The target is UPF0248 protein CO114_00780, from unclassified Euryarchaeota.

Target sequence: MPTAKEVLNKIKWSKDIKKAEIWYLHRGAPNNTIVISGNDIVSLHHSFMELEGETMIPYHRLLKIFYDGKLVWERR

Starting nanobody, numbered sequentially along the chain: QVQLVESGGGLVQAGDSLRLSCAASGRTSSILLMAWFRQAPGKEREFVAAISLVTGLTYYADSVRGRFTISKDNAKNTVNLRMNSLKSEDTAIYYCAAVELKNYSGGYSPEGYDYWGQGTQVTVSS

Computed backbone of the complex, before any changes:
């Protein structure tokens, strides 16, 4: 099963990152979850994704990735 | 605990435009996605369009892409469907649907939605 990082890189380099929705863990948010568009990703680093405003989200905090409305990765 | 009310349906001629609205009320803060489905006589309910209330991303069935536009009004928890270049095959009952973030597993199937409106009839005559 591919990792979240591998899935995000494949979407970025082989598909259309703007069609991605990424769910990540955030205590205090409704259902402890924040949902962002792939368009919010500034860059993908070795161990984290960088968002606007210097926000760094480690890949291990990711919960689900949807591409074009279909689930393509989910944390076990 | 969430109510959806569609409006804007009616009888139009082929080539015309029509605008549908869906207002959400009740406990709407957990709604991730709102969508339009349609059902023609003798057919299964099929996906038309959806919009994420969180990200603004939009999704369209291939049969309506380029002709229909879904948009949202965040202040009113309302989504709109502008339907241009209507064809007789667009004749159907149009349903508004919504799904909470915790239940979302993908937006193209009717089974993926928690709440439904009663529908509004759109009839396109030739």
């Amino acid at each position: 099963m591919p990792t979240a990082k591998e899935v995000l890189n494949k979407i970025k380099w082989s598909k259309d990152i703007k069609k991605a929705e990424i769910w990540y863990l955030h205590r205090g948010a409704p259902n402890n979850t924040i949902v962002i568009s792939g368009n919010d990703i500034v860059s993908l680093h070795h161990s984290f994704m960088e968002l606007e405003g210097e926000t760094m989200i480690p890949y291990h905090r990711l919960l689900k990735i949807f591409y074009d409305g279909k689930l393509v990765w989910e944390r076990r | 605990q969430v109510q959806l009310v569609e409006s804007g349906g009616g009888l139009v001629q082929a080539g015309d435009s029509l605008r549908l609205s869906c207002a959400a009320s009740g406990r709407t803060s957990s709604i991730l996605l709102m969508a339009w489905f349609r059902q023609a006589p003798g057919k299964e309910r099929e996906f038309v369009a959806a919009i994420s209330l969180v990200t603004g991303l939009t999704y369209y069935a291939d049969s309506v892409r380029g002709r229909f536009t879904i948009s949202k009004d965040n202040a009113k928890n309302t989504v709109n469907l502008r339907m241009n270049s209507l064809k007789s095959e667009d004749t159907a009952i149009y349903y508004c649907a919504a799904v909470e973030l915790k239940n979302y597993s993908g937006g193209y199937s009717p089974e993926g939605y928690d709440y439904w409106g009663q529908g509004t009839q759109v009839t396109v005559s030739s």

Every structure and binding effect described here is a computed prediction, and none has been measured.

## Mutant 1: S52T+T55N

S52T+T55N on the binder sends predicted binding far below that of the starting design, which remains the current lead. In the lead, these two CDR2 residues both hydrogen-bond to the target's E21, and T55 also packs against E21, V35, I36 and S37. The mutant cannot be placed reliably on the target. The new side chains can still donate hydrogen bonds, so shape may be the trouble.

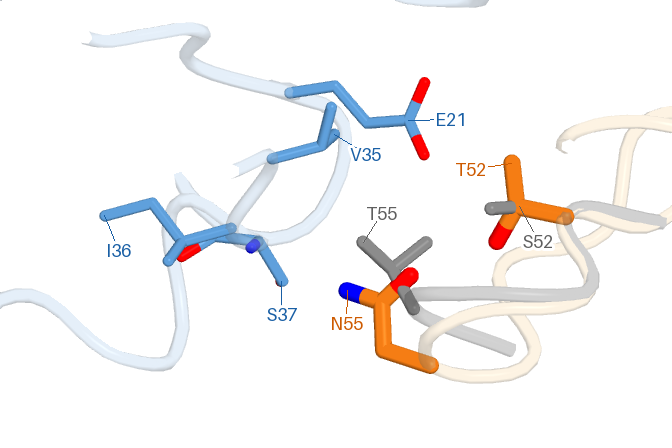
S52T+T55N laid onto the earlier design's pose near target E21, V35, I36 and S37, with old side chains gray, new ones orange and target residues blue. In every panel, a dashed line is a polar contact in that particular model; a bond that most other predictions lack is treated as absent in the text.

## Mutant 2: Y104H+G106I

Were the binder to take on Y104H+G106I, the predicted result would be a large loss of binding. In CDR3, Y104 lies against the target's W23 and F66, while G106 only grazes F66 and G69. No trustworthy pose emerges. Histidine may cover the aromatic pair poorly, or isoleucine may crowd a loop that needs glycine's flexibility.

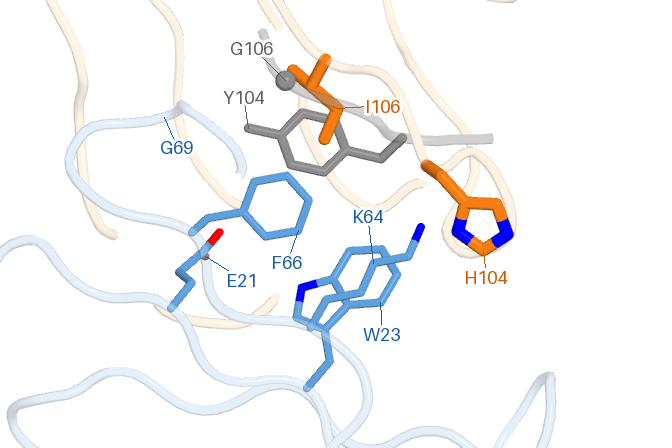
Y104H+G106I laid onto the earlier design's pose, with target E21, W23, K64, F66 and G69.

## Mutant 3: Y59R+L101I

With Y59R+L101I applied, binding is expected to be sharply reduced. The binder's Y59 rests on the target's D68–G69 loop, and its L101 on W23 and T33. Arginine near an aspartate looks attractive, but it gives up a flat ring, while isoleucine moves a branch closer to the backbone. The mutant's placement is too uncertain to show which matters.

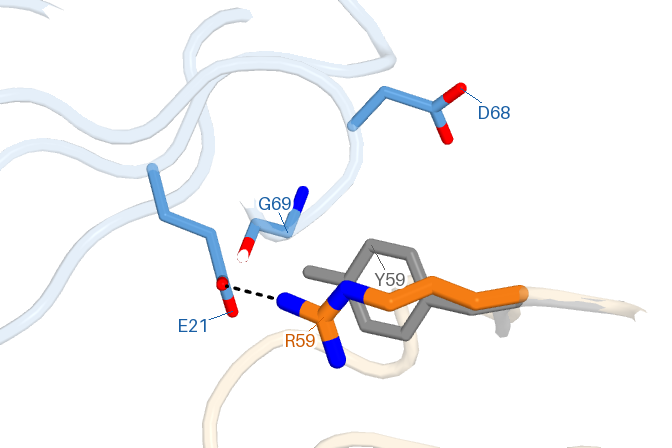
Y59R with target E21, D68 and G69.

## Mutant 4: S52N

For S52N, the predicted change in binding is an increase, and this mutant becomes the current lead. Asparagine keeps serine's hydrogen bond to the target's E21 and also packs against that residue, while the binder's T55 stops packing on it. The longer amide plausibly meets the glutamate more snugly than the short hydroxyl does.

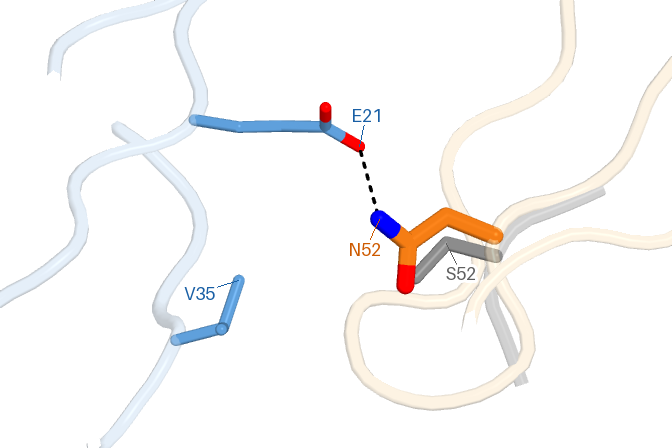
S52N with target E21 and V35.

## Mutant 5: T55H+Y59F

For T55H+Y59F, the computed verdict is a heavy loss. In the current lead, both binder residues hydrogen-bond to the target's E21, with T55 lying along V35 to S37 and Y59 against D68 and G69. Phenylalanine lacks the hydroxyl for that bond, and histidine may be too bulky beside the target's strand. With no dependable pose, both explanations remain guesses.

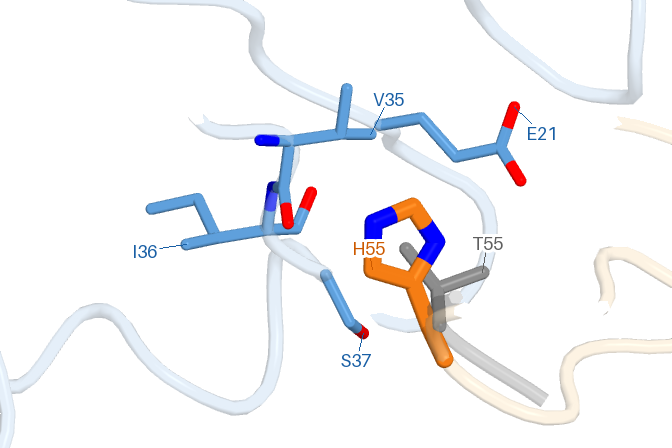
T55H laid onto the earlier design's pose, with target E21, V35, I36 and S37.

## Mutant 6: V54I+Y108F

Set against the current lead, V54I+Y108F ranks higher for predicted binding, and both changes are carried forward. The binder's I54 packs on the target's V35 as valine did, with one more carbon to offer. In CDR3, F108 gives up tyrosine's hydrogen bond to the target's D68 backbone and its packing on D68 and K70, keeping only G69.

Elsewhere, the binder's L32 gains contact with V35, while the target's E21 loses its hydrogen bond from T55 and its packing with N52 and L57. A better nonpolar fit may outweigh these losses, but this mutant alone cannot divide the credit.

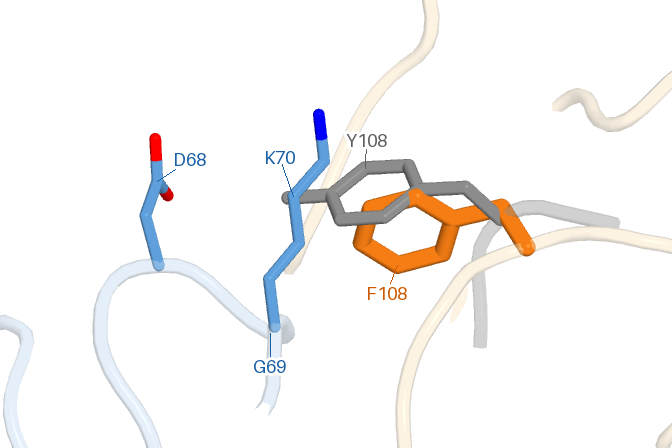
Y108F with target D68, G69 and K70.

## Mutant 7: S105A

S105A on the binder leaves predicted binding about level, and the current lead keeps its serine. Either side chain only brushes the target's F66 and L71, so the hydroxyl at this CDR3 position appears to contribute little.

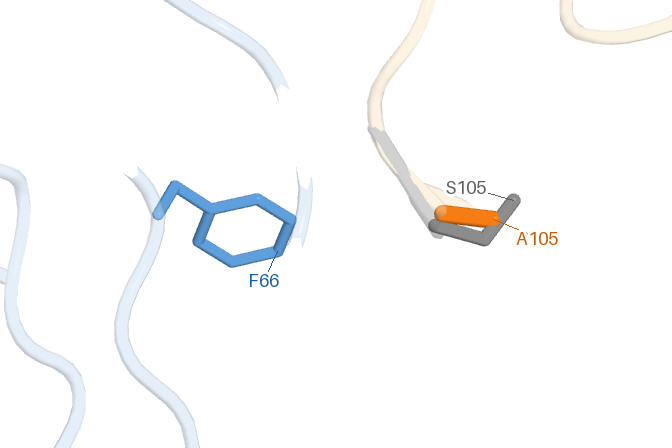
S105A with target F66.

## Mutant 8: L32G+L57Y

Should the binder take on L32G+L57Y, modelled binding would fall steeply. L32 in CDR1 covers the target's W23 and V35, and L57 in CDR2 touches S37. The mutant finds no convincing pose. Glycine would strip the cover from a hydrophobic patch, and tyrosine may not fit where leucine sits.

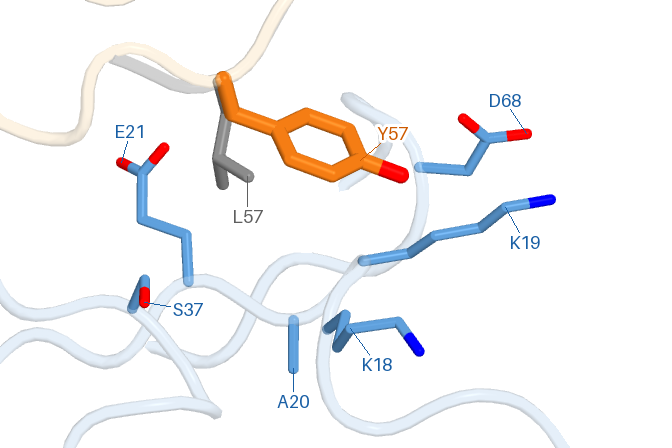
L57Y laid onto the earlier design's pose, with target K18, K19, A20, E21, S37 and D68.

## Mutant 9: Y104V+S105Q

With Y104V+S105Q in place, predicted binding is greatly weakened, and the position on the target becomes uncertain. Valine is probably too short to span the target's W23 and F66 as Y104 does. Both replacements of this tyrosine fare badly, but each has a companion change, here a longer glutamine at the binder's lightly engaged position 105.

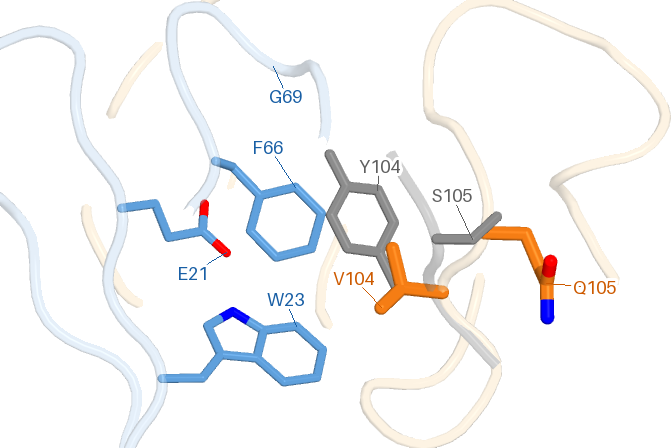
Y104V+S105Q laid onto the earlier design's pose, with target E21, W23, F66 and G69.

## Mutant 10: L32I+L101F

The computed effect of L32I+L101F is an increase in binding, making this the current lead. The binder's F101 keeps leucine's contacts with the target's W23 and T33 and extends to N31. I32 stays on W23 but leaves V35, and the binder's L57 regains contact with E21. A broad aromatic ring should suit the surface around a tryptophan, although the gain belongs to the two changes together.

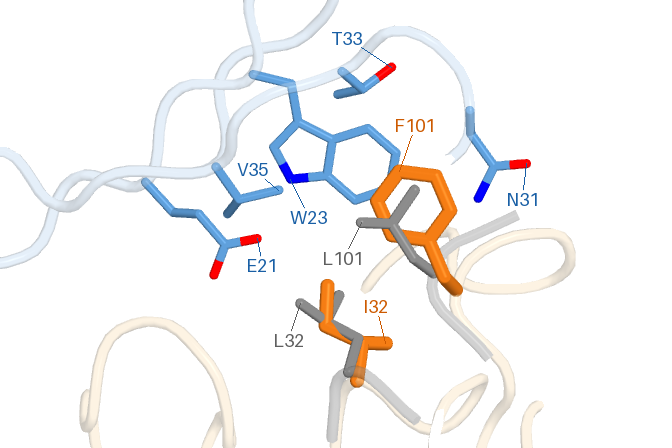
L32I+L101F with target E21, W23, N31, T33 and V35.

## Mutant 11: I54V

For I54V, the prediction is a loss of binding, so isoleucine stays. The shorter valine now hardly reaches the target's V35, which suggests that the extra carbon fills useful space. The binder's F101 picks up V35 and Y104 makes a backbone hydrogen bond to the target's K64, while L57 leaves E21. The new contacts apparently do not compensate.

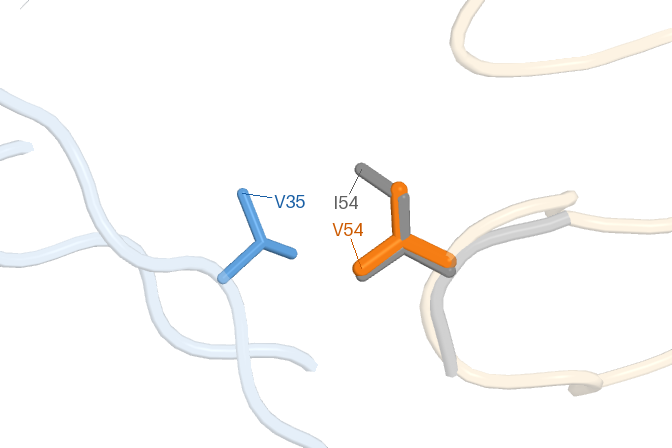
I54V with target V35.

## Mutant 12: N52W

Compared with the current lead, N52W ranks far lower for predicted binding. The binder's N52 hydrogen-bonds to the target's E21, whereas the tryptophan mutant has no credible pose. A large indole probably cannot fit a site that accommodates serine or asparagine.

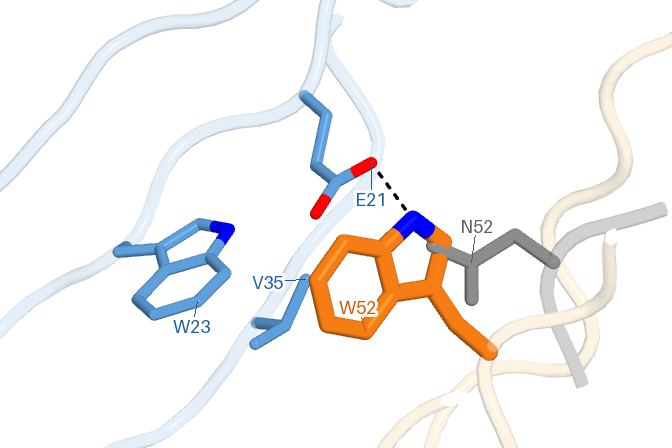
N52W with target E21, W23 and V35.

## Mutant 13: I32L+I54L

I32L+I54L on the binder brings predicted binding down a long way. In the current lead, I32 sits on the target's W23 and I54 on V35, but the mutant cannot be positioned with any assurance. Leucine and isoleucine are isomers, so the cost presumably comes from where the side chains branch.

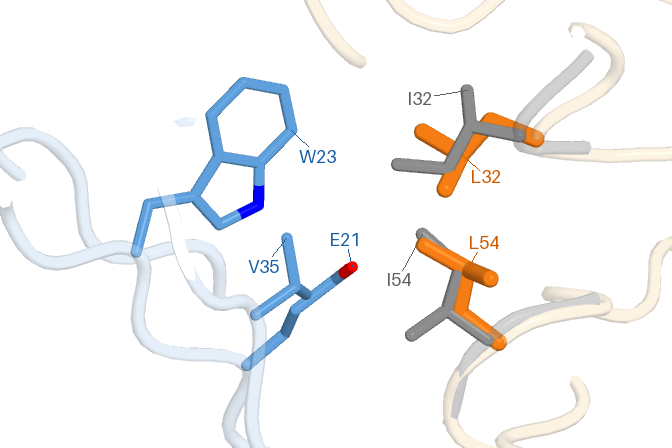
I32L+I54L with target E21, W23 and V35.

## Mutant 14: I54N

If the binder carried I54N, the expected result would be a large loss of binding. Asparagine makes only glancing contact with the target's V35, and the binder's L57 loses both E21 and S37, though F101 gains V35. A polar amide is a poor partner for valine, which may explain why this change costs more than I54V.

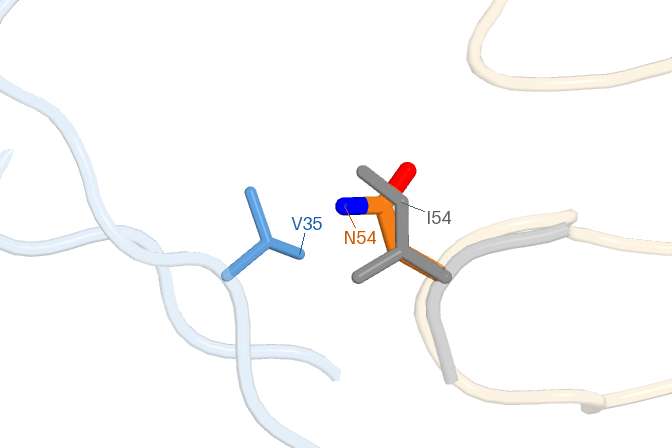
I54N with target V35.

## Mutant 15: S105T+G107I

Once S105T+G107I is applied, modelled binding is much reduced. T105 skims the target's F66 and L71 just as serine does. I107 packs on the target's G69 but loses glycine's backbone-to-backbone hydrogen bond to it. The binder's F108 also leaves G69, while Y59 gains a hydrogen bond to E21 and F101 reaches V35. The likelier culprit is G107I, since a side chain here could hold the two backbones apart, but it is not tested alone.

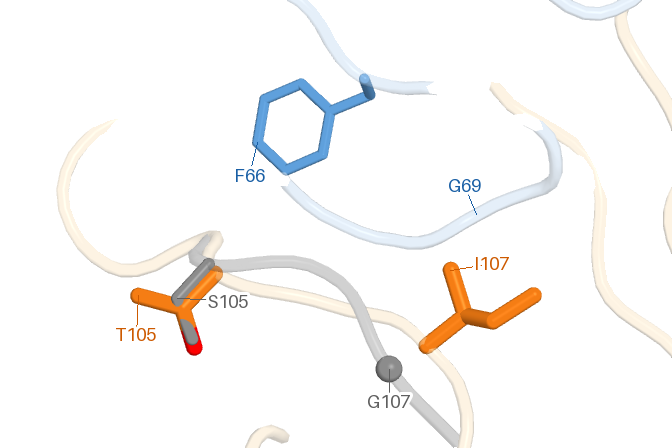
S105T+G107I with target F66 and G69.

## Mutant 16: I32A+T55Y

For I32A+T55Y, the predicted change in binding is a large decrease, with no reliable pose. Alanine would remove most of the side chain that I32 lays on the target's W23. Tyrosine would put a large ring where the compact T55 meets the target's V35, I36 and S37. Either could be enough.

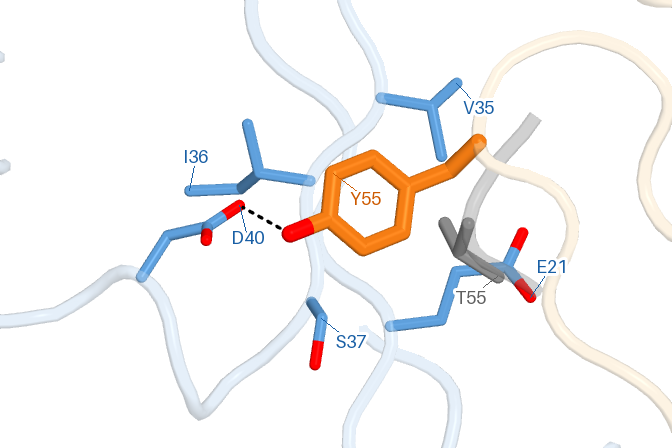
T55Y with target E21, V35, I36, S37 and D40.

## Mutant 17: I54L

The modelled verdict on I54L is a loss. Leucine still packs on the target's V35, so the contacts do not explain the drop, though isoleucine's shape may fit better. The loss is smaller than with I32L+I54L, suggesting that isoleucine at binder position 32 also helps, at least alongside L54.

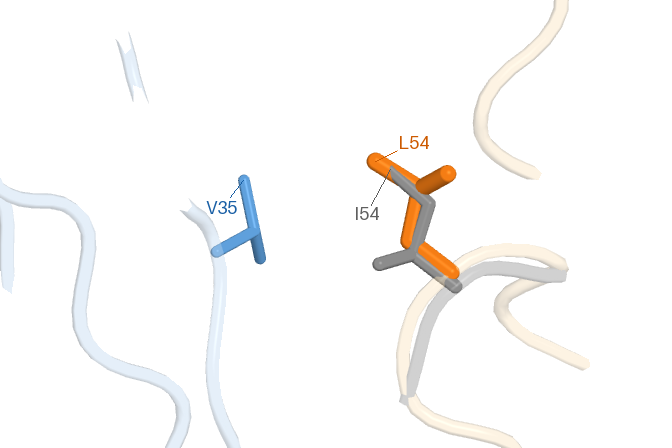
I54L with target V35.

## Mutant 18: F108Y

Next to the current lead, F108Y ranks lower for predicted binding. Tyrosine restores the hydrogen bond to the target's D68 backbone and packs on D68, G69 and K70, whereas phenylalanine touches only G69. The added contacts therefore fail to account for the result. Perhaps the hydroxyl costs more to remove from water than its new bond repays.

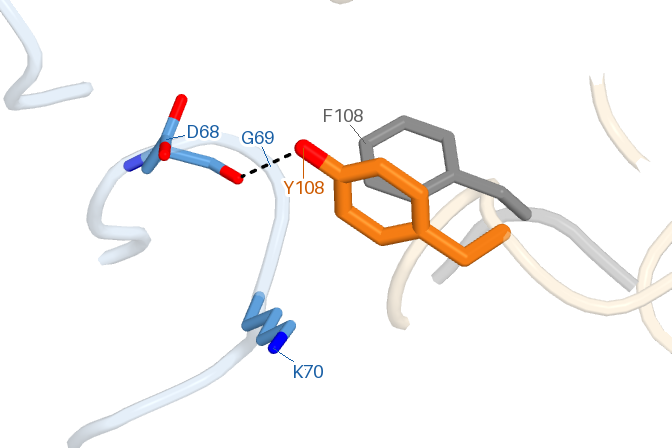
F108Y with target D68, G69 and K70.

## What the target wants from a binder

The best design is mutant 10, which carries L32I+S52N+V54I+L101F+Y108F. It has a confidently modelled interface and is predicted to bind far better than the starting design.

Final sequence: QVQLVESGGGLVQAGDSLRLSCAASGRTSSIILMAWFRQAPGKEREFVAAINLITGLTYYADSVRGRFTISKDNAKNTVNLRMNSLKSEDTAIYYCAAVEFKNYSGGFSPEGYDYWGQGTQVTVSS

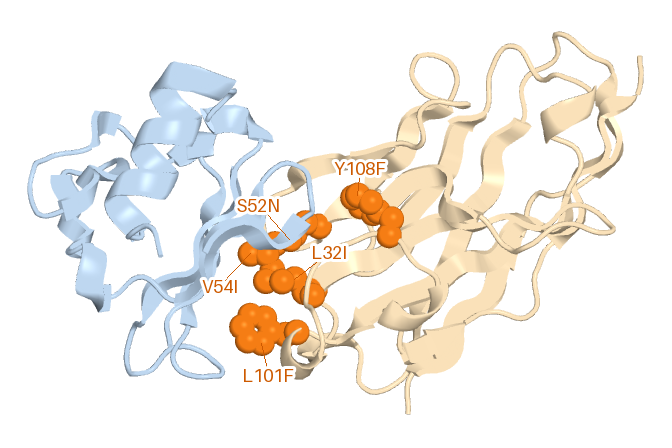
The whole final complex, with the target pale blue, the binder pale orange and the side chains that differ from the start as orange spheres.

The predictions favor hydrophobic cover for the target's strands. Around its W23, the binder uses I32, F101 and Y104, with the two rings extending to the target's N31, T33 and F66. Against the target's V35, isoleucine at binder position 54 outranks valine, leucine and especially asparagine. The target's E21 is best served by a modest hydrogen-bond donor at position 52, with asparagine preferred to serine. The binder's T55 and L57 complete this side of the interface, although their replacements are tested only alongside other changes.

At the target's D68–G69 loop, the predictions favor keeping the binder's Y59, the backbone hydrogen bond from G107, and phenylalanine over tyrosine at 108. Position 105 accepts serine or alanine.

They argue against tryptophan at binder position 52 and, less certainly because the changes come in pairs, against bulk at 55, 57, 106 or 107 and smaller side chains at 32 or 104. On this target, close fit appears to matter more than an additional hydrogen bond.